User: How can a small binder grip a helical surface where hydrophobic side chains lie among arginines and lysines? The target is an XRE family transcriptional regulator from Bacteroidota.

Target: MTKNRDNTSLEPEFGVDSRYKTTKEREQDSAALMQARLERMKNIPKEQILRAKLLQLKLKMENYLKEPVYDEENHFAEFLKTYVDTIYSKRSEFARDINVTPVFLSKVINRHREPKEEFILKLMIHSEKVFQHVAEFHKKTWYQVYLHEKLCDTMSSQDEWRPEIEKQIKLTEFFQN

Starting minibinder: MSEKEEIIAALKEYYEKGNIDAFVFGIVEMAKLSEEEQEEVLETLNEEQYEEVKKFLKEMENN

Co-folded model of the target and the binder:
Amino acid sequence: MTKNRDNTSLEPEFGVDSRYKTTKEREQDSAALMQARLERMKNIPKEQILRAKLLQLKLKMENYLKEPVYDEENHFAEFLKTYVDTIYSKRSEFARDINVTPVFLSKVINRHREPKEEFILKLMIHSEKVFQHVAEFHKKTWYQVYLHEKLCDTMSSQDEWRPEIEKQIKLTEFFQN
Amino acid sequence: MSEKEEIIAALKEYYEKGNIDAFVFGIVEMAKLSEEEQEEVLETLNEEQYEEVKKFLKEMENN
Repeated sequence: MTKNRDNTSLEPEFGVDSRYKTTKEREQDSAALMQARLERMKNIPKEQILRAKLLQLKLKMENYLKEPVYDEENHFAEFLKTYVDTIYSKRSEFARDINVTPVFLSKVINRHREPKEEFILKLMIHSEKVFQHVAEFHKKTWYQVYLHEKLCDTMSSQDEWRPEIEKQIKLTEFFQN
Repeated sequence: MSEKEEIIAALKEYYEKGNIDAFVFGIVEMAKLSEEEQEEVLETLNEEQYEEVKKFLKEMENN
């Protein structure tokens, strides 16, 4: 196997096709880096990995609340999915811990059912207990994310509700001229 | 590849591709560096990334 210079040029040096060998060399270098990273991660305590992932989730939710994104994504469901999958190997374990059925949890995560307020309250308490050992976390963050998603849904669907609602609105004359 | 270079590559992979395991690796290994070395890594980031990583390191220290 001959190593070639890493460049996008199509011309080989010394009669070899450096483009193809450069591409394979880059793929091998990336794979070697990934292998080294994986080996060193095995030496990181699992608790520390869990703590880092939960802290990252917290920061993502806080950043979302500072600059909310109006898109078709359901950010509450995505944050919830990350939270559950980070802490539990099986989602049914989380469902049991907060006393909901696994089917209900699955539907909330997969956006097939609106979470009830009671579910959000349970999530707030659960996360309060989890984050005691991770970082300062305001459990109301879940409710704020949920309410913002509801606001985004409303604002993104104006074409659906505005025509009917606008018909119901009348203005009293407030200004003279 | 030096420890700093590995950390920089891991953080870059996170910000470019969303690889959370790379982020976790980068942060945990970065926390082991001296403050001077941490600043050298931070200087490779844009302003938003710089502030995020710096905040993360501070919160990791507080346990």

Advisor: It has to cover the nonpolar patches while leaving the charges either paired or in water. All structures and binding effects described here are computed, not measured. Each trial makes replacements in the binder, starting from the best design so far, called the template.

User: The first trial is M1A. What happens without this methionine, which grazes target L33?

Advisor: The rank is about the same, and the template stays. A1 has no lasting target contact, so the methionine probably adds little here.

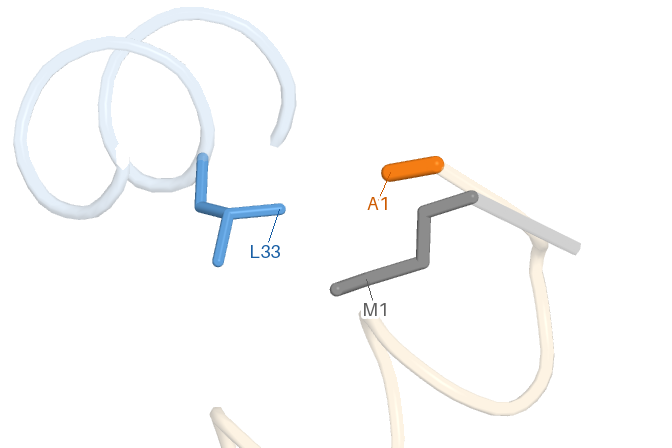
M1A beside target L33, with the old side chain gray, the new one orange and the target blue. In every panel, a dashed line is a polar contact in that particular model; the text goes by what most predictions agree on, which may be fewer bonds.

User: What about A22L, F23W, F25A and F56W together? A22 brushes target R37, F23 rests on target Q56, F25 lies against target R37, R40 and M41, and F56 covers target A52, L55, Q56 and L59.

Advisor: Predicted affinity falls. No reliable pose emerges, and either added bulk or the lost F25 ring could be responsible.

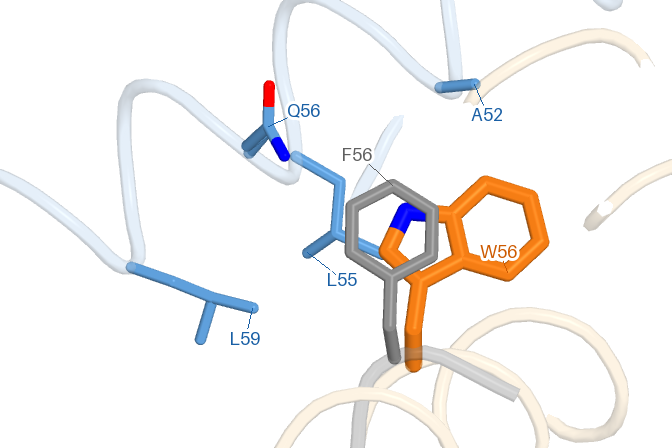
F56W with target A52, L55, Q56 and L59.

User: Next come K17E, K32Q, N46S and M60F. Of these, only M60 reaches the target, lightly, at Q48 and L55.

Advisor: Predicted affinity holds level, so none is kept. F60 lies against target R51, A52 and L55, with a backbone hydrogen bond to R51, and Q32 grazes target Q48. However, binder V28 leaves target Q48 and binder K55 loses its salt bridge to target E62. Gains and losses may cancel.

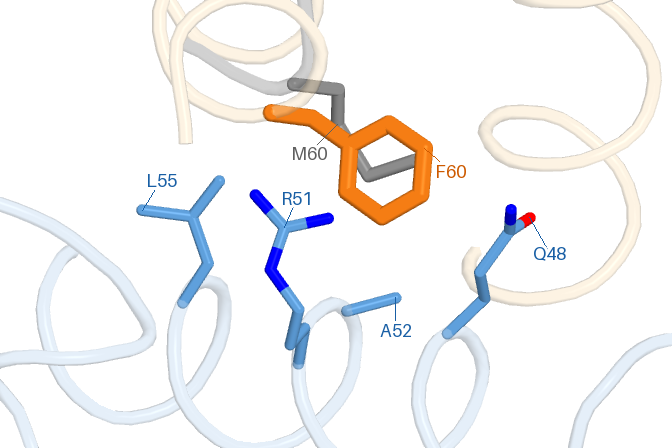
M60F with target Q48, R51, A52 and L55.

User: In the binder's first helix, Y14 hydrogen-bonds to target Q56. How does Y14I fare?

Advisor: It ranks lower, with no dependable pose. Isoleucine lacks both the reach and the hydroxyl of tyrosine, which presumably costs that bond.

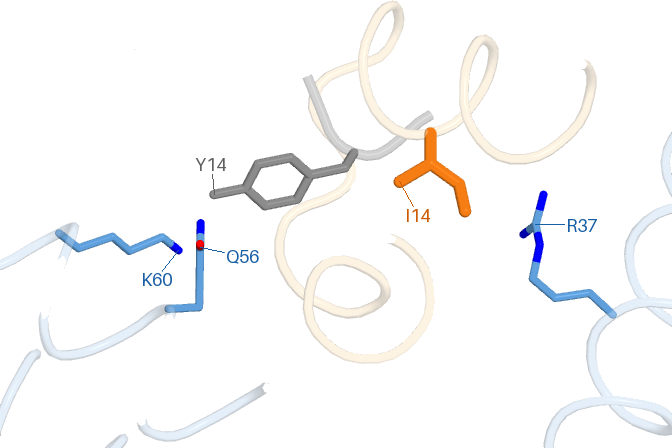
Y14I laid onto the template's pose, with target R37, Q56 and K60.

User: And A10Q, in the same helix, where alanine just reaches target R37?

Advisor: Predicted affinity falls, and the binder's placement is uncertain. There may be room for only a small side chain here.

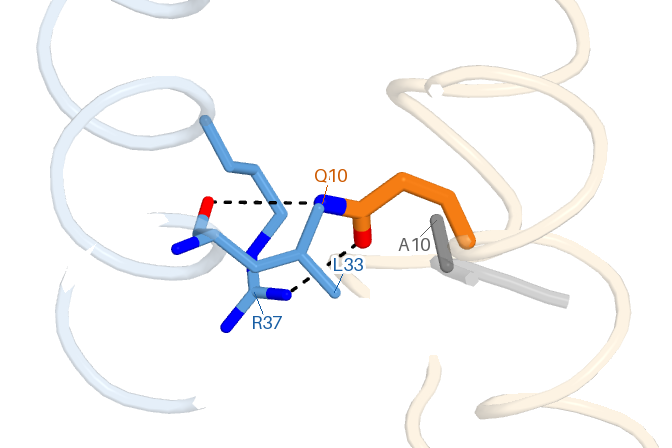
A10Q with target L33 and R37.

User: Binder loop residue N19 also skims target R37. What does N19D do?

Advisor: The rank is essentially unchanged, as is the template. D19 still only skims the arginine, so its charge apparently finds no firm partner in this pose. Elsewhere, binder N63 gains packing against target V134 and a hydrogen bond to its backbone, without evident benefit.

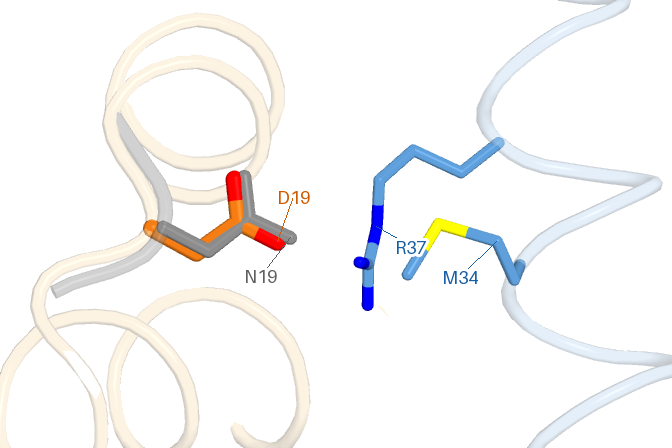
N19D with target M34 and R37.

User: Suppose E6K, A10D, Y14L and N63D are combined. E6 forms a salt bridge with target R40, Y14 bonds to target Q56, and A10 and N63 brush target R37 and H133, respectively.

Advisor: That design ranks lower and cannot be placed with confidence. Lysine might repel target R40, and leucine cannot make tyrosine's hydrogen bond, but neither effect is isolated.

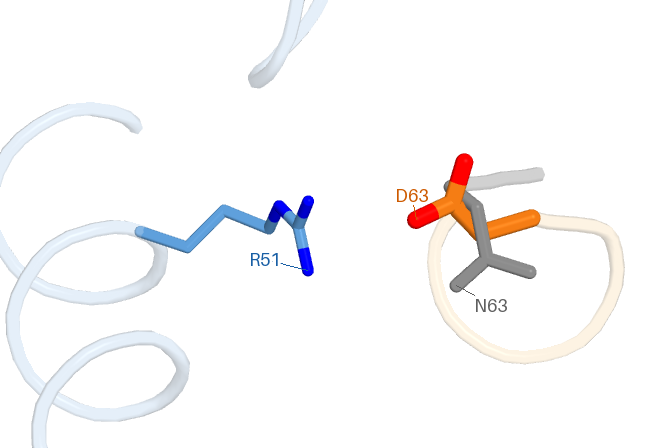
N63D laid onto the template's pose, with target R51.

User: What of A22Y alone? This alanine in the binder's second helix makes only glancing contact with target R37.

Advisor: Predicted affinity falls. The pose is unresolved, but a large ring plausibly crowds the target helix opposite.

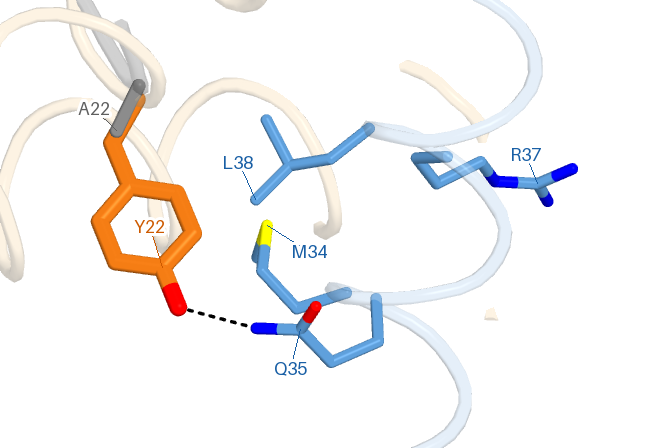
A22Y with target M34, Q35, R37 and L38.

User: M60, in the binder's fourth helix, sits at the edge of target Q48 and L55. How about M60R?

Advisor: It ranks below the template, without a trustworthy pose. Phenylalanine is tolerated here in the earlier combination, so the trouble may be positive charge near a basic surface more than size.

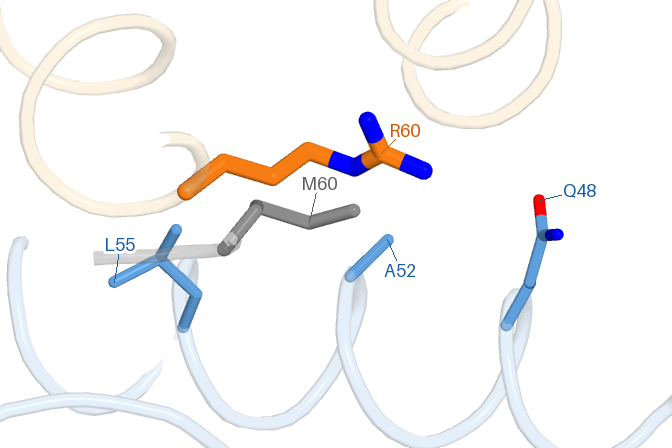
M60R with target Q48, A52 and L55.

User: What does F25A do by itself, removing the ring from target R37, R40 and M41?

Advisor: Predicted affinity falls, and no clear binding mode remains. The ring probably covers the methionine and the nonpolar stems of the arginines, which alanine is too short to do.

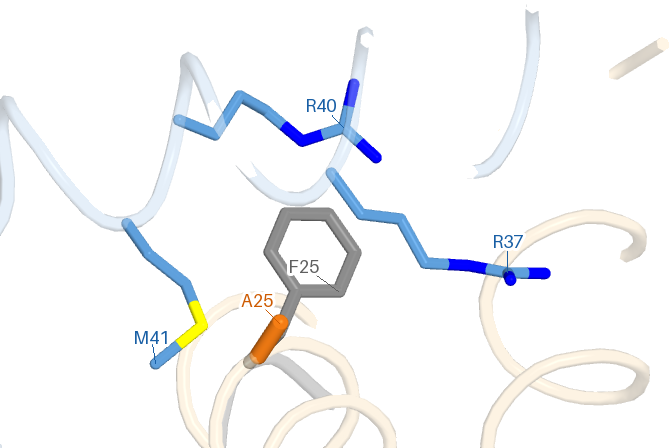
F25A with target R37, R40 and M41.

User: Binder E52, in the fourth helix, lightly meets target Q56 and N63. What follows from E52I?

Advisor: A lower rank, and an uncertain pose. Such faint contacts do not explain the result, though isoleucine may be a poor neighbor for polar amides.

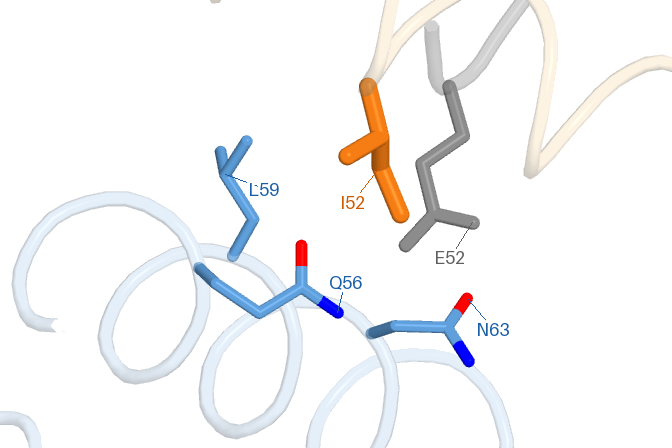
E52I with target Q56, L59 and N63.

User: And F23S, where the ring leans on target Q56?

Advisor: Predicted affinity falls. There is no reliable pose to inspect, but serine likely gives up packing against the glutamine, and perhaps within the binder too.

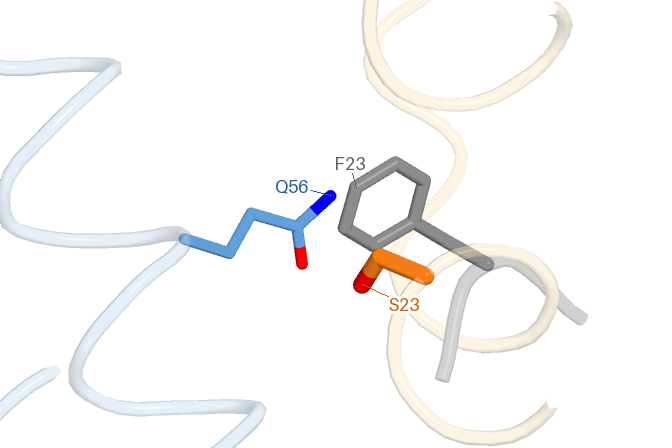
F23S with target Q56.

User: F25D puts an acid where the ring meets target R37, R40 and M41. What is the result?

Advisor: It ranks lower, with its placement in doubt. Since alanine and aspartate both lose here, the position seems to need a broad nonpolar surface, for which a complementary charge is no substitute.

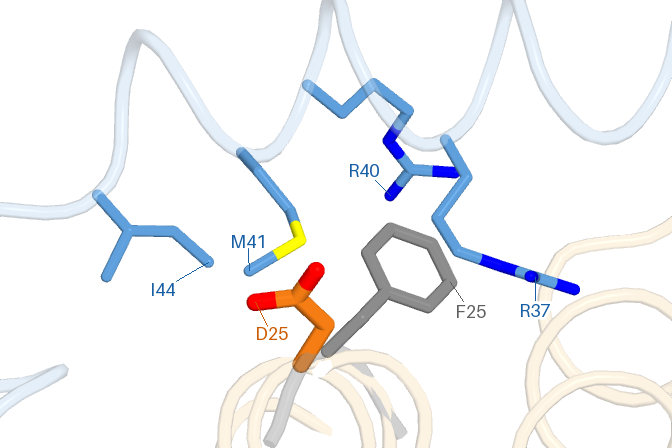
F25D laid onto the template's pose, with target R37, R40, M41 and I44.

User: Consider E6Y, E13N, Y14S and K55F. E6 and E13 pair with target R40 and R37, and Y14 bonds to target Q56. K55 lies on target L59, pairs with target E62 and sits near the like charge of target K66.

Advisor: Predicted affinity falls, and the new contacts cannot be assigned. Removing so many polar partners at once may outweigh any relief of lysine repulsion.

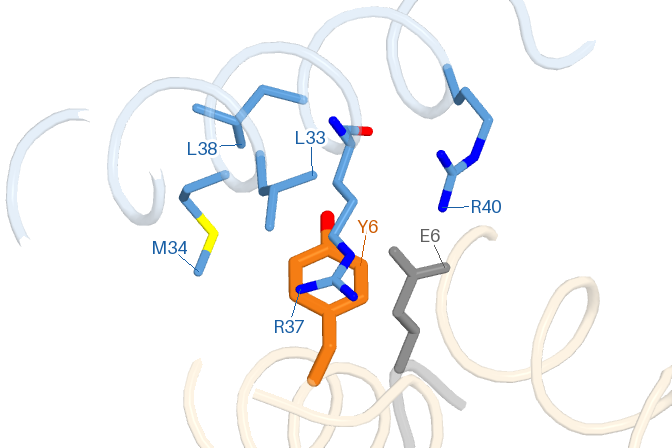
E6Y with target L33, M34, R37, L38 and R40.

User: How about A22L, I27V, V28F and F56V? A22 grazes target R37, I27 has no steady target partner, V28 meets target I44 and Q48, and F56 spans target A52, L55, Q56 and L59.

Advisor: This ranks far lower, with no convincing pose. Shrinking F56 could uncover a hydrophobic patch and enlarging A22 could crowd the interface, but the blame cannot be divided.

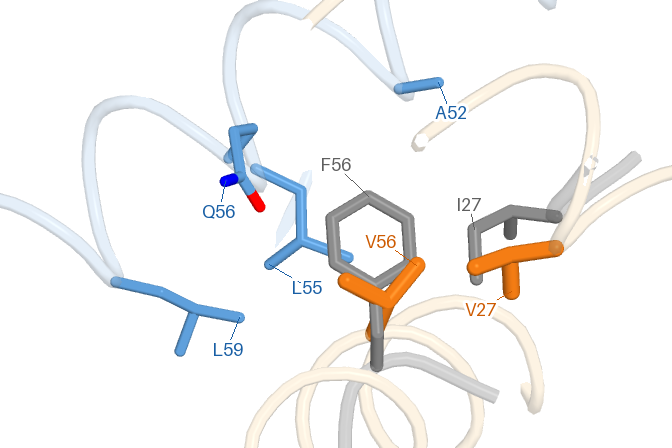
F56V and I27V laid onto the template's pose, with target A52, L55, Q56 and L59.

User: What happens with V28Y alone, at that second-helix contact with target I44 and Q48?

Advisor: Predicted affinity rises sharply, and this becomes the template. Y28 rests on target I44. Farther away, binder Y14 and E52 now both press against target K60, with E52 also forming a salt bridge to it. The local contact alone does not explain so large a gain; the tyrosine may help seat the whole binder better.

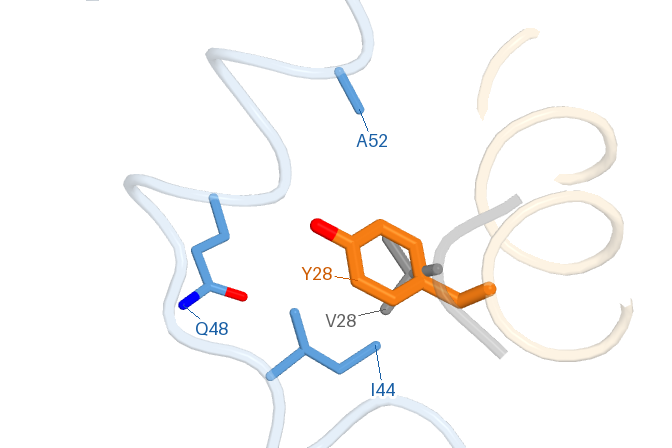
V28Y with target I44, Q48 and A52.

User: On that template come E6L, A9L, N19D and E52N. E6 pairs with target R40, while A9 and N19 brush target R37 and M34. E52 hydrogen-bonds to target Q56 and N63, besides its packing and salt bridge with target K60.

Advisor: The design ranks higher, and all four replacements enter the template. The pose shifts: L6 covers target L33 and A36, L9 meets target D29 and L33, D19 forms a salt bridge with target R37, and N52 keeps the bond to target Q56. Binder E3 now pairs with target R40, while binder M1 and F25 reach target D29 and L33, respectively. Binder E13 loses its bridge to target R37, and binder Y14 and V24 come off target K60 and M41.

New hydrophobic cover, with both arginines still paired, may account for the gain. N19D is neutral alone on the starting design, so any benefit from it probably depends on context.

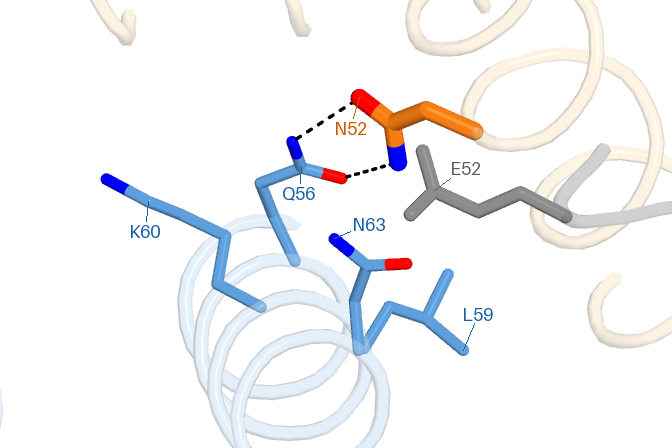
E52N with target Q56, L59, K60 and N63.

User: What about L9A, Y14L, D19Y and V24L? L9 lies on target D29 and L33, Y14 bonds to and rests on target Q56, D19 pairs with target R37, and V24 sits against target A52.

Advisor: Predicted affinity falls steeply, so the template stands. No pose is credible. The likely cost is some mix of lost packing, a lost hydrogen bond and a lost salt bridge.

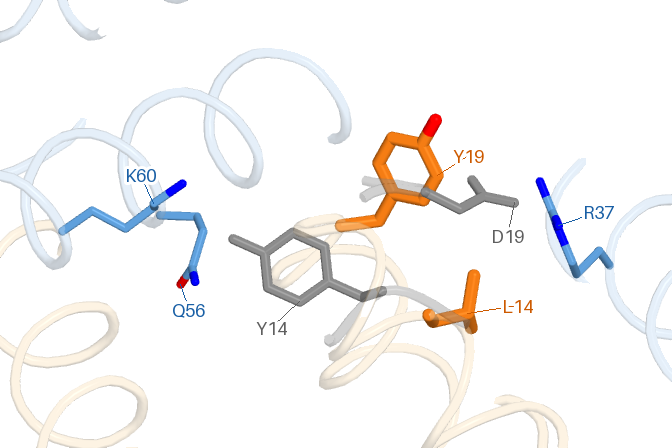
Y14L and D19Y laid onto the template's pose, with target R37, Q56 and K60.

User: And L9A, Y28V, N52E and K55E? L9 touches target D29 and L33, Y28 rests on target I44, N52 bonds to target Q56, and K55 lies along target L59, near target K66.

Advisor: It ranks far lower and is not kept. In a shifted pose, A9 still meets target L33 and V28 meets target I44 and Q48, but E52 has no steady partner and E55 only skims target L59. Binder Y14 and I20 lose packing against target Q56, and binder M1 leaves target D29. New packing by binder A22 on target R37, and by binder V24 on target M41 and I49, evidently does not compensate. Undoing V28Y plausibly contributes, given its effect alone.

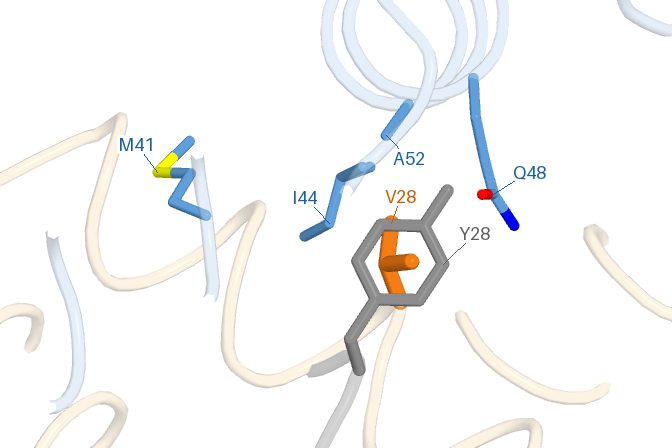
Y28V with target M41, I44, Q48 and A52.

User: Which design is best overall?

Advisor: The one carrying E6L, A9L, N19D, V28Y and E52N. It ranks far higher than the start, and its interface is predicted with confidence.

Final design: MSEKELIILALKEYYEKGDIDAFVFGIYEMAKLSEEEQEEVLETLNEEQYENVKKFLKEMENN

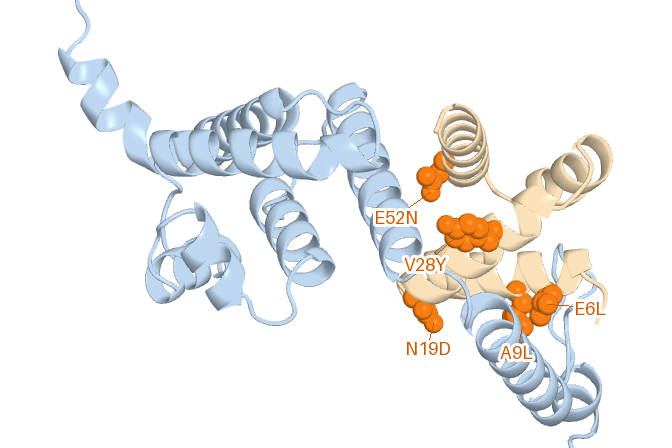
The final complex, with the target pale blue, the binder pale orange and side chains that differ from the start as orange spheres.

User: So what does this target want from a binder?

Advisor: The predictions favor aromatic cover of its nonpolar patches: Y28 on target I44, the only gain traced to a single replacement, F25 across target L33, A36, R37, R40 and M41, and F56 over target A52, L55 and L59. Binder L6 and L9 extend that cover around target L33, though they, like F56, are tested only in combinations.

Around this core, the favored design sets acids against basic residues: binder E3 and E29 with target R40, D19 with target R37, D21 with target K53, and E59 with target K58. Target Q56 receives hydrogen bonds from binder Y14 and N52 and packing from binder I20 and F23.

On the binder, the predictions argue against stripping the rings from positions 14, 23 and 25, putting large side chains at 10 or 22, and placing isoleucine at 52 or arginine at 60.